A nanobody against muconolactone Delta-isomerase

An arginine projected from a helix at the edge of the binding site on muconolactone Delta-isomerase, beside a loop rich in proline and tyrosine. The structures and binding effects described here were all predicted by computation, and none was measured.

Target sequence: MLFLIHFEVTVPADTPTELKEQLRQGEHARAFEFIEAGKLRRIWRPVGTADTCCIWEADSLEELHAAVRSLPLYPYMKLSVTPLVEHPVAVAWKKEHGPMPAF

Starting nanobody: QVQLVESGGGLVQAGGSLRLSCAASGSTSDILLMGWYRQAPGKERELVAAIFVVSPITYYADSVKGRFTISRDNAKNTVYLQMNSLKPEDTAVYYCAADVDYGTEKYWGQGTQVTVSS

Here is the predicted structure of the unmutated complex.
Amino acid sequence: MLFLIHFEVTVPADTPTELKEQLRQGEHARAFEFIEAGKLRRIWRPVGTADTCCIWEADSLEELHAAVRSLPLYPYMKLSVTPLVEHPVAVAWKKEHGPMPAF
Amino acid sequence: QVQLVESGGGLVQAGGSLRLSCAASGSTSDILLMGWYRQAPGKERELVAAIFVVSPITYYADSVKGRFTISRDNAKNTVYLQMNSLKPEDTAVYYCAADVDYGTEKYWGQGTQVTVSS
Repeated sequence: MLFLIHFEVTVPADTPTELKEQLRQGEHARAFEFIEAGKLRRIWRPVGTADTCCIWEADSLEELHAAVRSLPLYPYMKLSVTPLVEHPVAVAWKKEHGPMPAF
Repeated sequence: QVQLVESGGGLVQAGGSLRLSCAASGSTSDILLMGWYRQAPGKERELVAAIFVVSPITYYADSVKGRFTISRDNAKNTVYLQMNSLKPEDTAVYYCAADVDYGTEKYWGQGTQVTVSS
């Protein structure tokens, strides 16, 4: 299953600078693991924000929830999750032309 | 709701050791991280050490690195602070704190006094 996820992260102002850097580095490392596992399919910065927008693959809501909770910055996140299904245009294209065009 | 109970404080000579414990009860599955803070008289409360429940991240303030070790016993929902090579400057009330799943609130323990004499 595919999910469109928007992350807003607000780290408390009194968080030590070194801890913020550890969290950032840990977040990147954990995200790389999900990319390598084929779970984090795409990741972007919404224009003009410090937010994150991504396409996430999971086999269940429980898997998705556990994956997101394992991100170091999860304690400071607000998420919106939009579950996705294949659009009829994509289904028709694949029938006629094969895979959707790559990015 | 989460309740936190600290123990293990006391009086110790400089160079000595103490082990603080923080037992969590209630909705403990909601805990995302736990930390130890300290407050000396006339000073602001400072974060001493923190441990994240899921992530492999631990944090130590510069003033305690190499002397203090934070650890967690998941089965007992208990966090420990091993304090070695204690100095008079470590004298403070030590507070356990927990941050919970998707909340702005932090839960605090009652505090335990640590006094390091020269």

Residues are numbered sequentially along each chain, without an antibody numbering scheme. At the start, the binder's Asp101 in CDR3 formed a salt bridge with that arginine, Arg69. CDR1 lay against the target's Tyr74 and Pro75, while CDR2 stretched from the target's Pro16, Leu19 and Leu23 to its Ser70, Pro72 and Pro75. Each step made substitutions in the reference, the best binder up to that point, and was compared with it.

Step 1. Ser55Asn and Tyr59Arg, both in CDR2, were predicted to be strongly deleterious. The binder's Ser55 had hydrogen-bonded to the backbone of the target's Ser70, and its Tyr59 had rested on the target's Pro16 and Leu19. The variant had no reliable bound structure. Replacing an aromatic ring with a charged chain may have suited that nonpolar patch poorly.

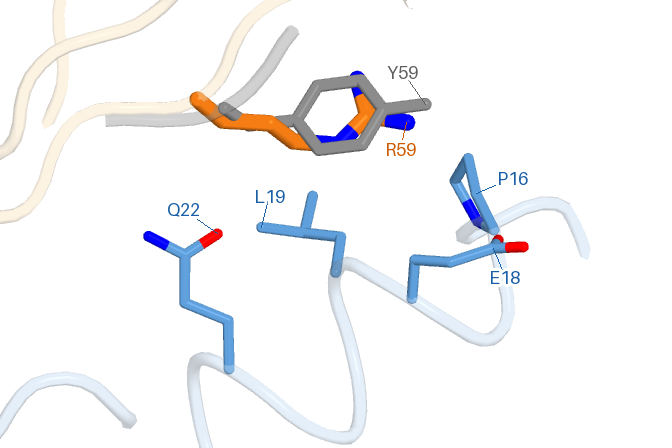
Tyr59Arg near the target's Pro16, Glu18 and Leu19, with the old side chain gray, the new one orange and target residues blue. The close-ups each come from a single predicted structure, whose polar contacts are dashed; the text counts only contacts that most of the models share.

Step 2. The combination of Ser55Asp, Thr58Met and Asp101Glu was also predicted to be strongly deleterious, and its placement was uncertain. The binder's Thr58 had made a backbone hydrogen bond to the target's Gln22. Glutamate preserved the charge facing Arg69, whereas aspartate at 55 introduced a charge beside the target's Pro72, a plausible but unisolated cause.

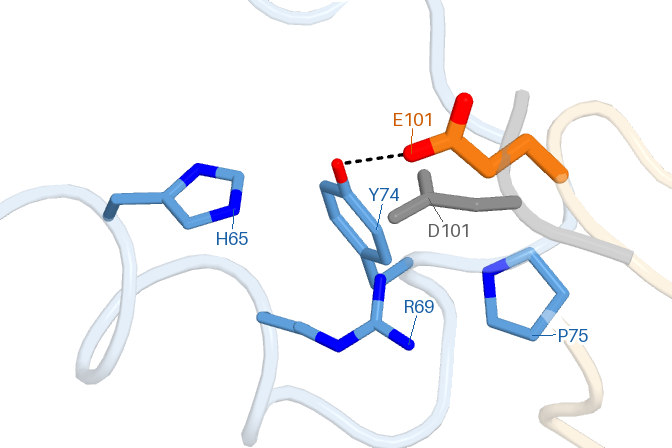
Asp101Glu with the target's Arg69, Tyr74 and Pro75.

Step 3. Phe52Met with Ser55Leu, in CDR2, was predicted to be highly deleterious. The binder's Phe52 had sat among the target's Leu19, Leu23 and Pro75. No convincing complex emerged, perhaps because flexible methionine filled that space less well, or because leucine crowded position 55.

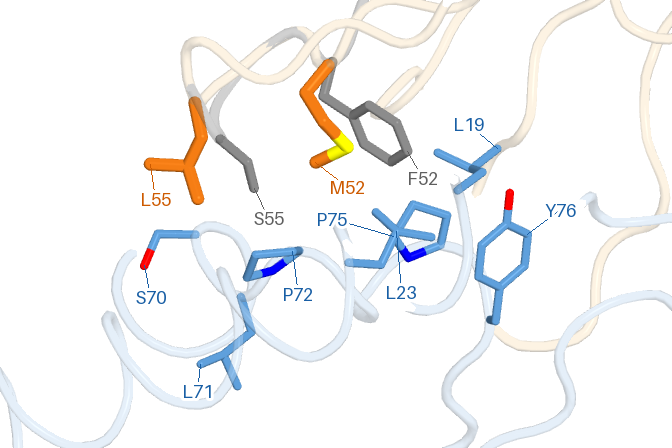
Phe52Met and Ser55Leu near the target's Leu19, Leu23, Pro72 and Pro75.

Step 4. Phe52Tyr and Val54Leu were predicted to be beneficial and became part of the reference. Tyrosine kept the old ring's contacts and added packing and a hydrogen bond with the target's Tyr76. Leucine lay against the target's Arg69, where valine had met Ser70. These contacts apparently outweighed the loss of hydrogen bonds from the binder's Ser29 and Ser55.

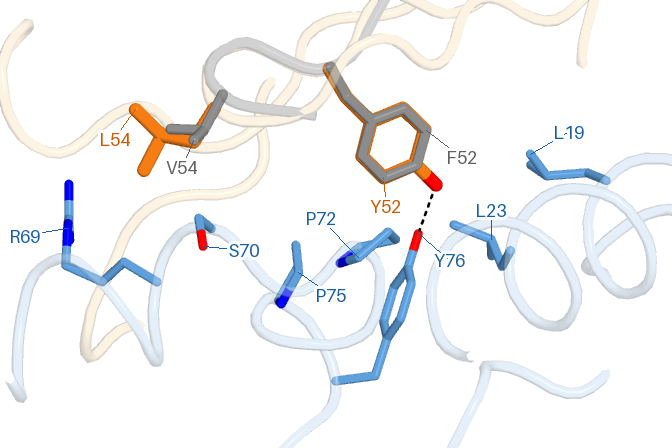
Phe52Tyr and Val54Leu with the target's Arg69, Ser70, Pro75 and Tyr76.

Step 5. Together, Ser29Ile, Leu32Tyr and Tyr52Phe were predicted to be strongly deleterious, leaving no dependable model of the complex. In CDR1, Ser29 had only grazed the target's Arg69, but Leu32 had fitted against its Tyr74 and Pro75. A ring may have been too bulky there, and position 52 also lost its hydroxyl.

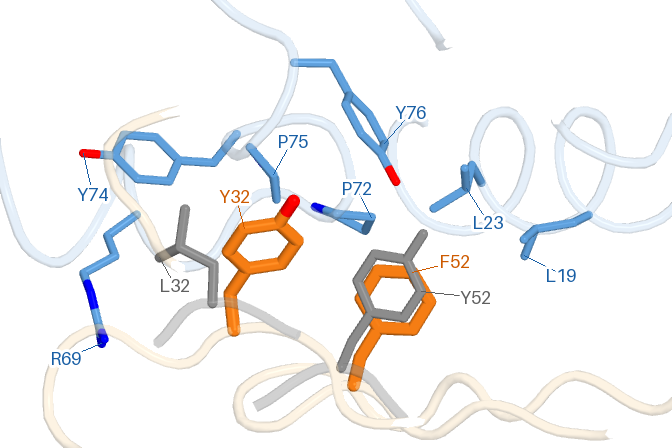
Tyr52Phe and Leu32Tyr near the target's Tyr74, Pro75 and Tyr76.

Step 6. Leu33Gly, Ser55Asp and Ile57Val were predicted to be severely deleterious. The binder's Leu33 had covered the target's Pro75, and its Ile57 had spanned Leu23 and Pro72. The binding mode was unresolved, but shrinking both side chains while adding a charge probably weakened the nonpolar fit.

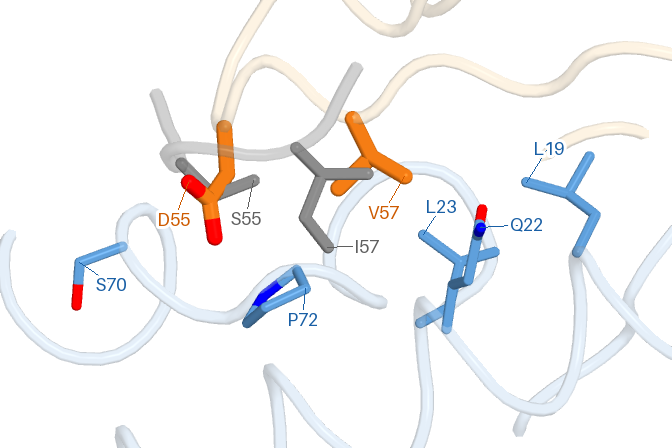
Ile57Val and Ser55Asp beside the target's Leu23, Ser70 and Pro72.

Step 7. Leu33Ser with Thr58Ile was predicted to be beneficial, and both were carried forward. Serine gave up the target's Pro75 and just brushed Tyr76, while isoleucine lost the backbone hydrogen bond to Gln22. Elsewhere, the binder's Ile57 reached Gln22 and its Asp99 hydrogen-bonded to Tyr76, though its Tyr52 left Leu19. Any gain seemed indirect, since the substituted residues' own contacts did not explain it.

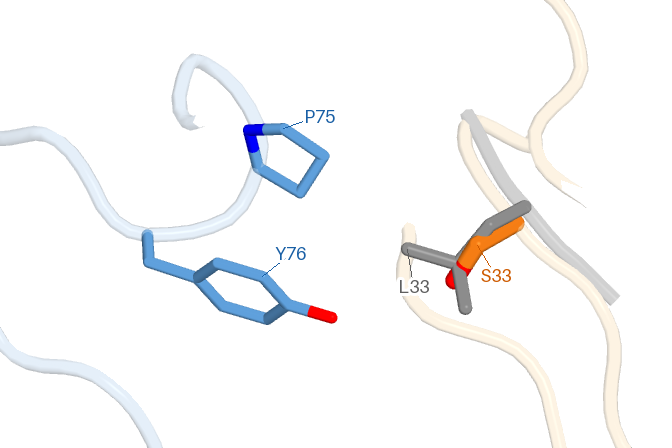
Leu33Ser beside the target's Pro75 and Tyr76.

Step 8. A strongly deleterious effect was predicted for Tyr59Arg, Asp99Arg and Tyr102Phe. Arginines replaced both the ring on the target's Pro16, Glu18 and Leu19 and the CDR3 acid bonded to its Tyr76. The binder's Tyr102 had only skimmed the target's His65. The variant could not be placed reliably, despite the chance of pairing an arginine with Glu18.

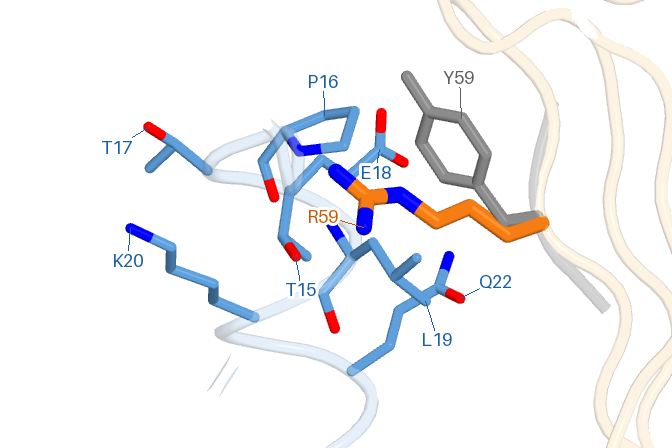
Tyr59Arg, with the variant laid onto the earlier design's pose, near the target's Pro16, Glu18 and Leu19.

Step 9. Tyr52Phe, Ser55Val and Asp101Glu were predicted to be neutral, so the reference stood. Phenylalanine lost the hydrogen bond to the target's Tyr76 but touched Leu19, and valine met both Ser70 and Pro72. Glutamate retained the Arg69 salt bridge and Tyr74 hydrogen bond while adding packing against Arg69. Gains may have offset the loss, and the hydroxyl at 52 was evidently dispensable in this combination.

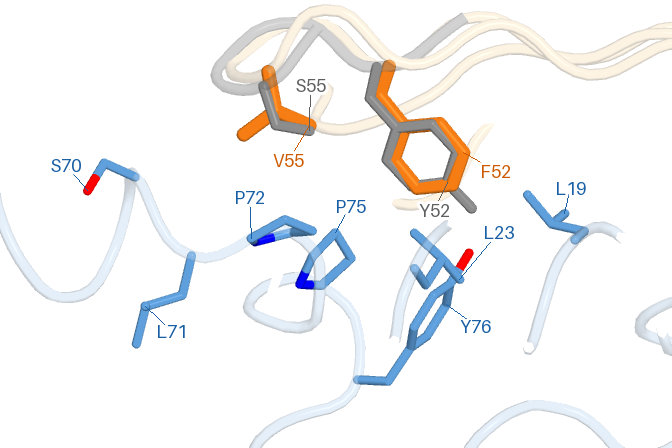
Tyr52Phe and Ser55Val with the target's Leu19, Ser70, Pro72 and Tyr76.

Step 10. Tyr52Leu, Leu54Trp and Tyr102Phe were predicted to be deleterious. Leucine reached only the target's Pro72, abandoning Leu23, Pro75 and Tyr76, which suggested that position 52 needed a ring. Tryptophan stayed against the target's Arg69, but phenylalanine made no lasting contact. The binder also lost its Asp101 salt bridge and Asp99 hydrogen bond.

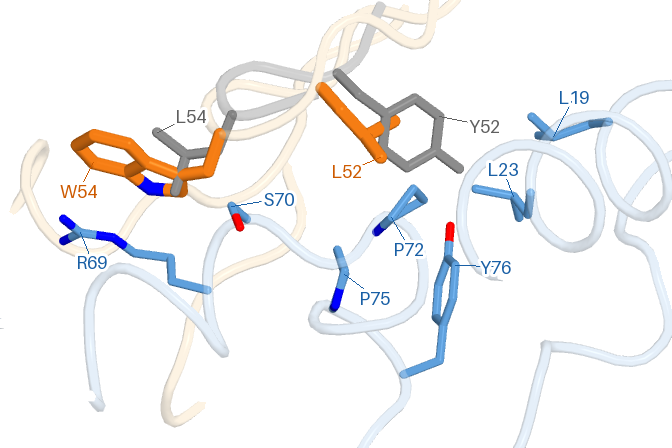
Tyr52Leu and Leu54Trp near the target's Leu23, Arg69, Pro72 and Tyr76.

Step 11. For Leu54Asp with Tyr59Asn, the prediction was strongly deleterious, with no trustworthy bound arrangement. Aspartate could in principle have paired with the target's Arg69, on which leucine had rested. Small, polar asparagine, however, was probably a poor cover for the target's Pro16 and Leu19.

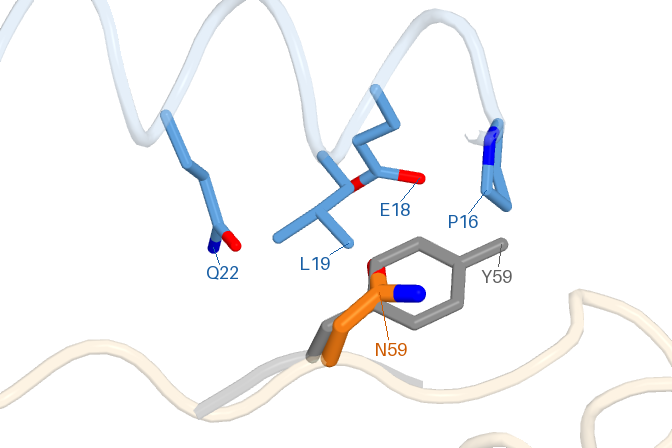
Tyr59Asn beside the target's Pro16, Glu18 and Leu19.

Step 12. Ile58Leu and Tyr59Leu were predicted to be highly deleterious, and the binder's position was again uncertain. Its Ile58 had made only glancing contact with the target's Gln22, so losing the neighbouring tyrosine seemed the likelier cause. Hydrophobicity alone may not have replaced a flat ring.

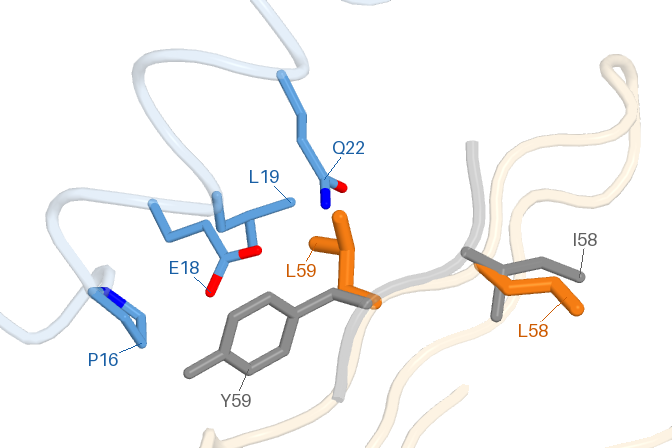
Tyr59Leu and Ile58Leu, with the variant laid onto the earlier design's pose, near the target's Pro16, Leu19 and Gln22.

Step 13. The pair Ile57Arg and Tyr59Trp was predicted to be strongly deleterious. Arginine put a charge where isoleucine had nestled against the target's Gln22, Leu23 and Pro72, and tryptophan enlarged the ring facing Pro16 and Leu19. Either could have disrupted the fit, but no credible complex was available to distinguish them.

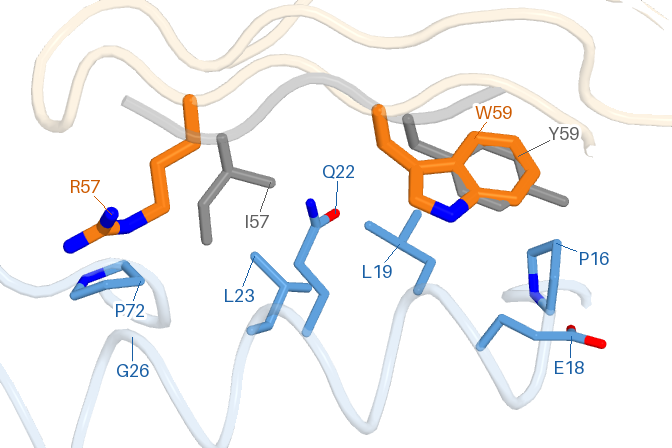
Tyr59Trp and Ile57Arg near the target's Pro16, Leu19, Leu23 and Pro72.

Step 14. Thr28Val, Leu32Asp and Ser55Ile were predicted to be severely deleterious, with the binding mode unresolved. The binder's Thr28 had made no persistent contact. More likely, the trouble came from burying a carboxylate against the target's Tyr74 and Pro75, or from extra bulk beside its Pro72.

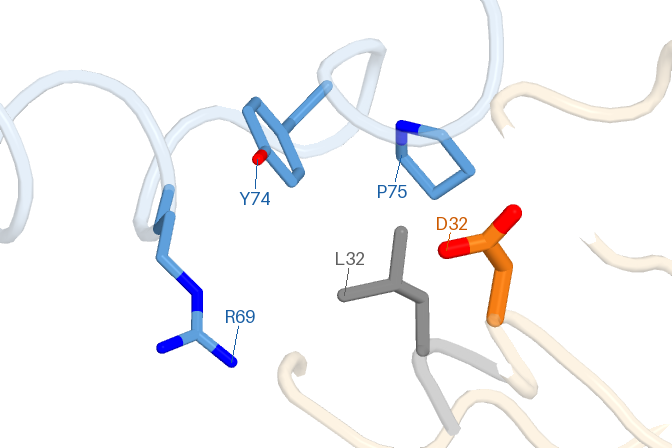
Leu32Asp beside the target's Arg69, Tyr74 and Pro75.

Step 15. Leu32Phe, Ile57Val and Tyr59Phe were predicted to be strongly deleterious and gave no reliable placement. All kept a hydrophobic side chain, yet they added bulk at the target's Tyr74 and Pro75, trimmed the contact with Leu23 and Pro72, and removed a hydroxyl. Shape may therefore have mattered as much as chemical class.

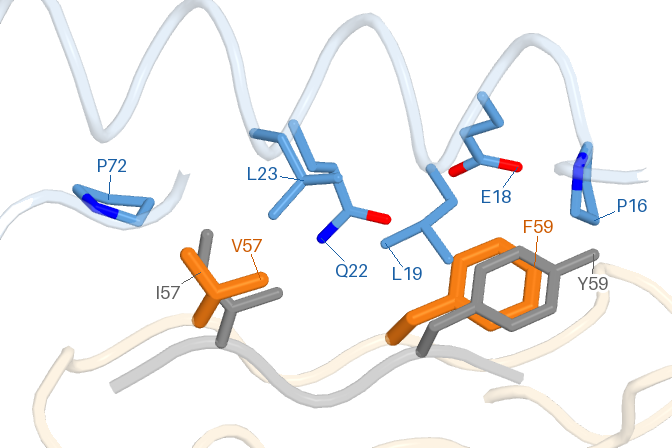
Tyr59Phe and Ile57Val with the target's Pro16, Leu19, Leu23 and Pro72.

Step 16. Ser33Ile, Ser55Ala and Asp101Glu were predicted to be beneficial, giving a new reference. Isoleucine packed against the target's Pro75 and Tyr76, and alanine kept Pro72. The longer glutamate lay along Arg69 while preserving the salt bridge and the Tyr74 hydrogen bond. The binder's Tyr52 regained Leu19, although its Tyr59 left Glu18 and its Asp99 lost the Tyr76 bond. Fuller nonpolar packing was a plausible explanation, but no substitution could be credited alone.

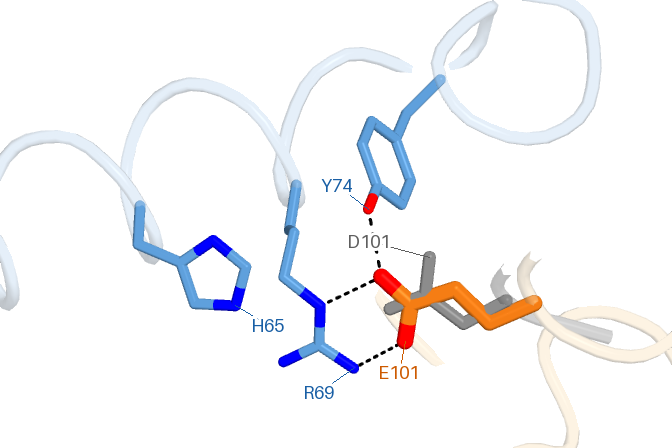
Asp101Glu with the target's His65, Arg69 and Tyr74.

Step 17. Tyr52Phe, Leu54Asp and Tyr59Phe were predicted to be deleterious. Both rings kept their packing, but the hydrogen bond to the target's Tyr76 disappeared. Aspartate formed a salt bridge with the target's Arg69, which also gained backbone hydrogen bonds from the binder's Ser29 and Ile31. These additions may not have repaid the cost of stripping water from polar groups.

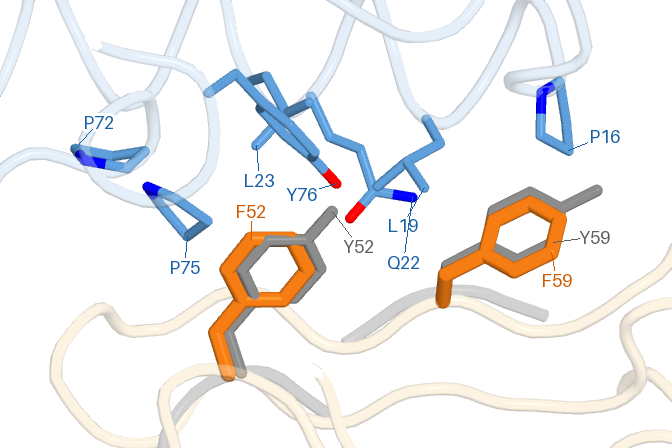
Tyr52Phe and Tyr59Phe near the target's Pro16, Leu19, Pro75 and Tyr76.

Step 18. Leu32Phe with Tyr102Leu was predicted to be strongly deleterious. Phenylalanine still met the target's Tyr74 and Pro75, but the binder's Tyr52 lost Pro75, as though the larger neighbour had displaced it. Leucine lost the tyrosine's faint contacts with the target's His65 and Tyr74. These modest changes did not fully explain so large an effect.

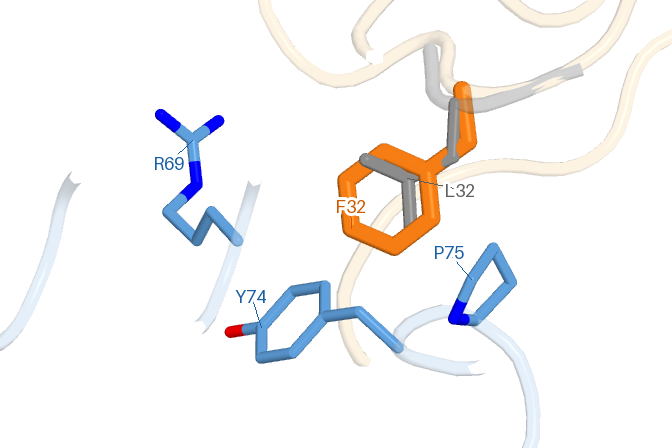
Leu32Phe against the target's Tyr74 and Pro75.

Step 19. Asp30Ile and Leu32Glu, in CDR1, were predicted to be highly deleterious. Position 30 had no stable target contact before or after. Glutamate occupied leucine's place against the target's Tyr74 and Pro75, and the binder's Ile33 lost Tyr76. A charge on this nonpolar surface was the likeliest liability.

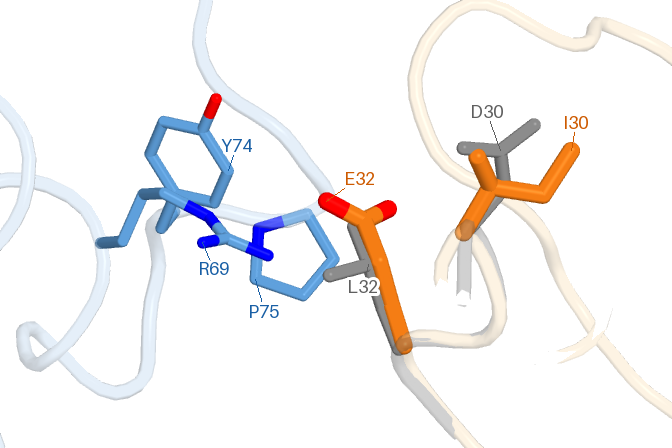
Leu32Glu and Asp30Ile near the target's Arg69, Tyr74 and Pro75.

The best design overall was the reference from step 16, predicted to be far better than the start and modelled with a confident interface. Its net substitutions were Leu33Ile, Phe52Tyr, Val54Leu, Ser55Ala, Thr58Ile and Asp101Glu.

Final nanobody: QVQLVESGGGLVQAGGSLRLSCAASGSTSDILIMGWYRQAPGKERELVAAIYVLAPIIYYADSVKGRFTISRDNAKNTVYLQMNSLKPEDTAVYYCAADVEYGTEKYWGQGTQVTVSS

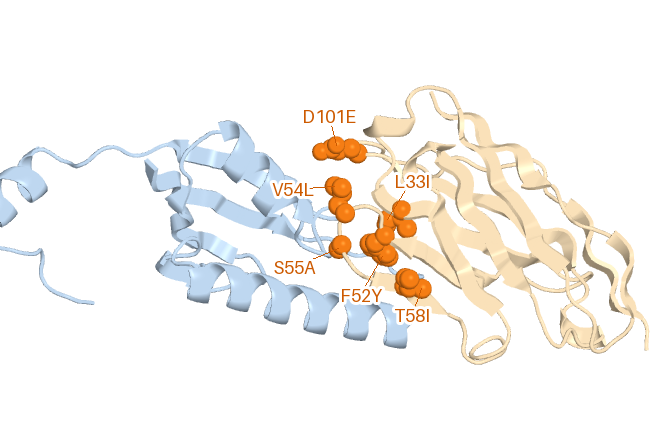
The final complex, with the target pale blue, the binder pale orange and side chains that differ from the start as orange spheres.

Because substitutions always came in groups, the preferences at individual positions remained inferences. The predictions favored a largely nonpolar binder surface, with Leu32 on the target's Tyr74 and Pro75, Ile57 across its Leu23 and Pro72, and Tyr59 over its Pro16 and Leu19. Every variant that altered one of those binder residues fared worse. Position 52 suited an aromatic ring, preferably tyrosine, which could hydrogen-bond to the target's Tyr76. Isoleucine served at 33, though serine was tolerated.

At the target's Arg69, the predictions favored an acid at binder position 101 and leucine at 54. Beside the target's Pro72, position 55 suited alanine or serine and tolerated valine. The changes to avoid were charge or rings at 32, shrinking or charging 57, loss of the ring at 52, replacement of Tyr59, and acidic or bulkier side chains at 55.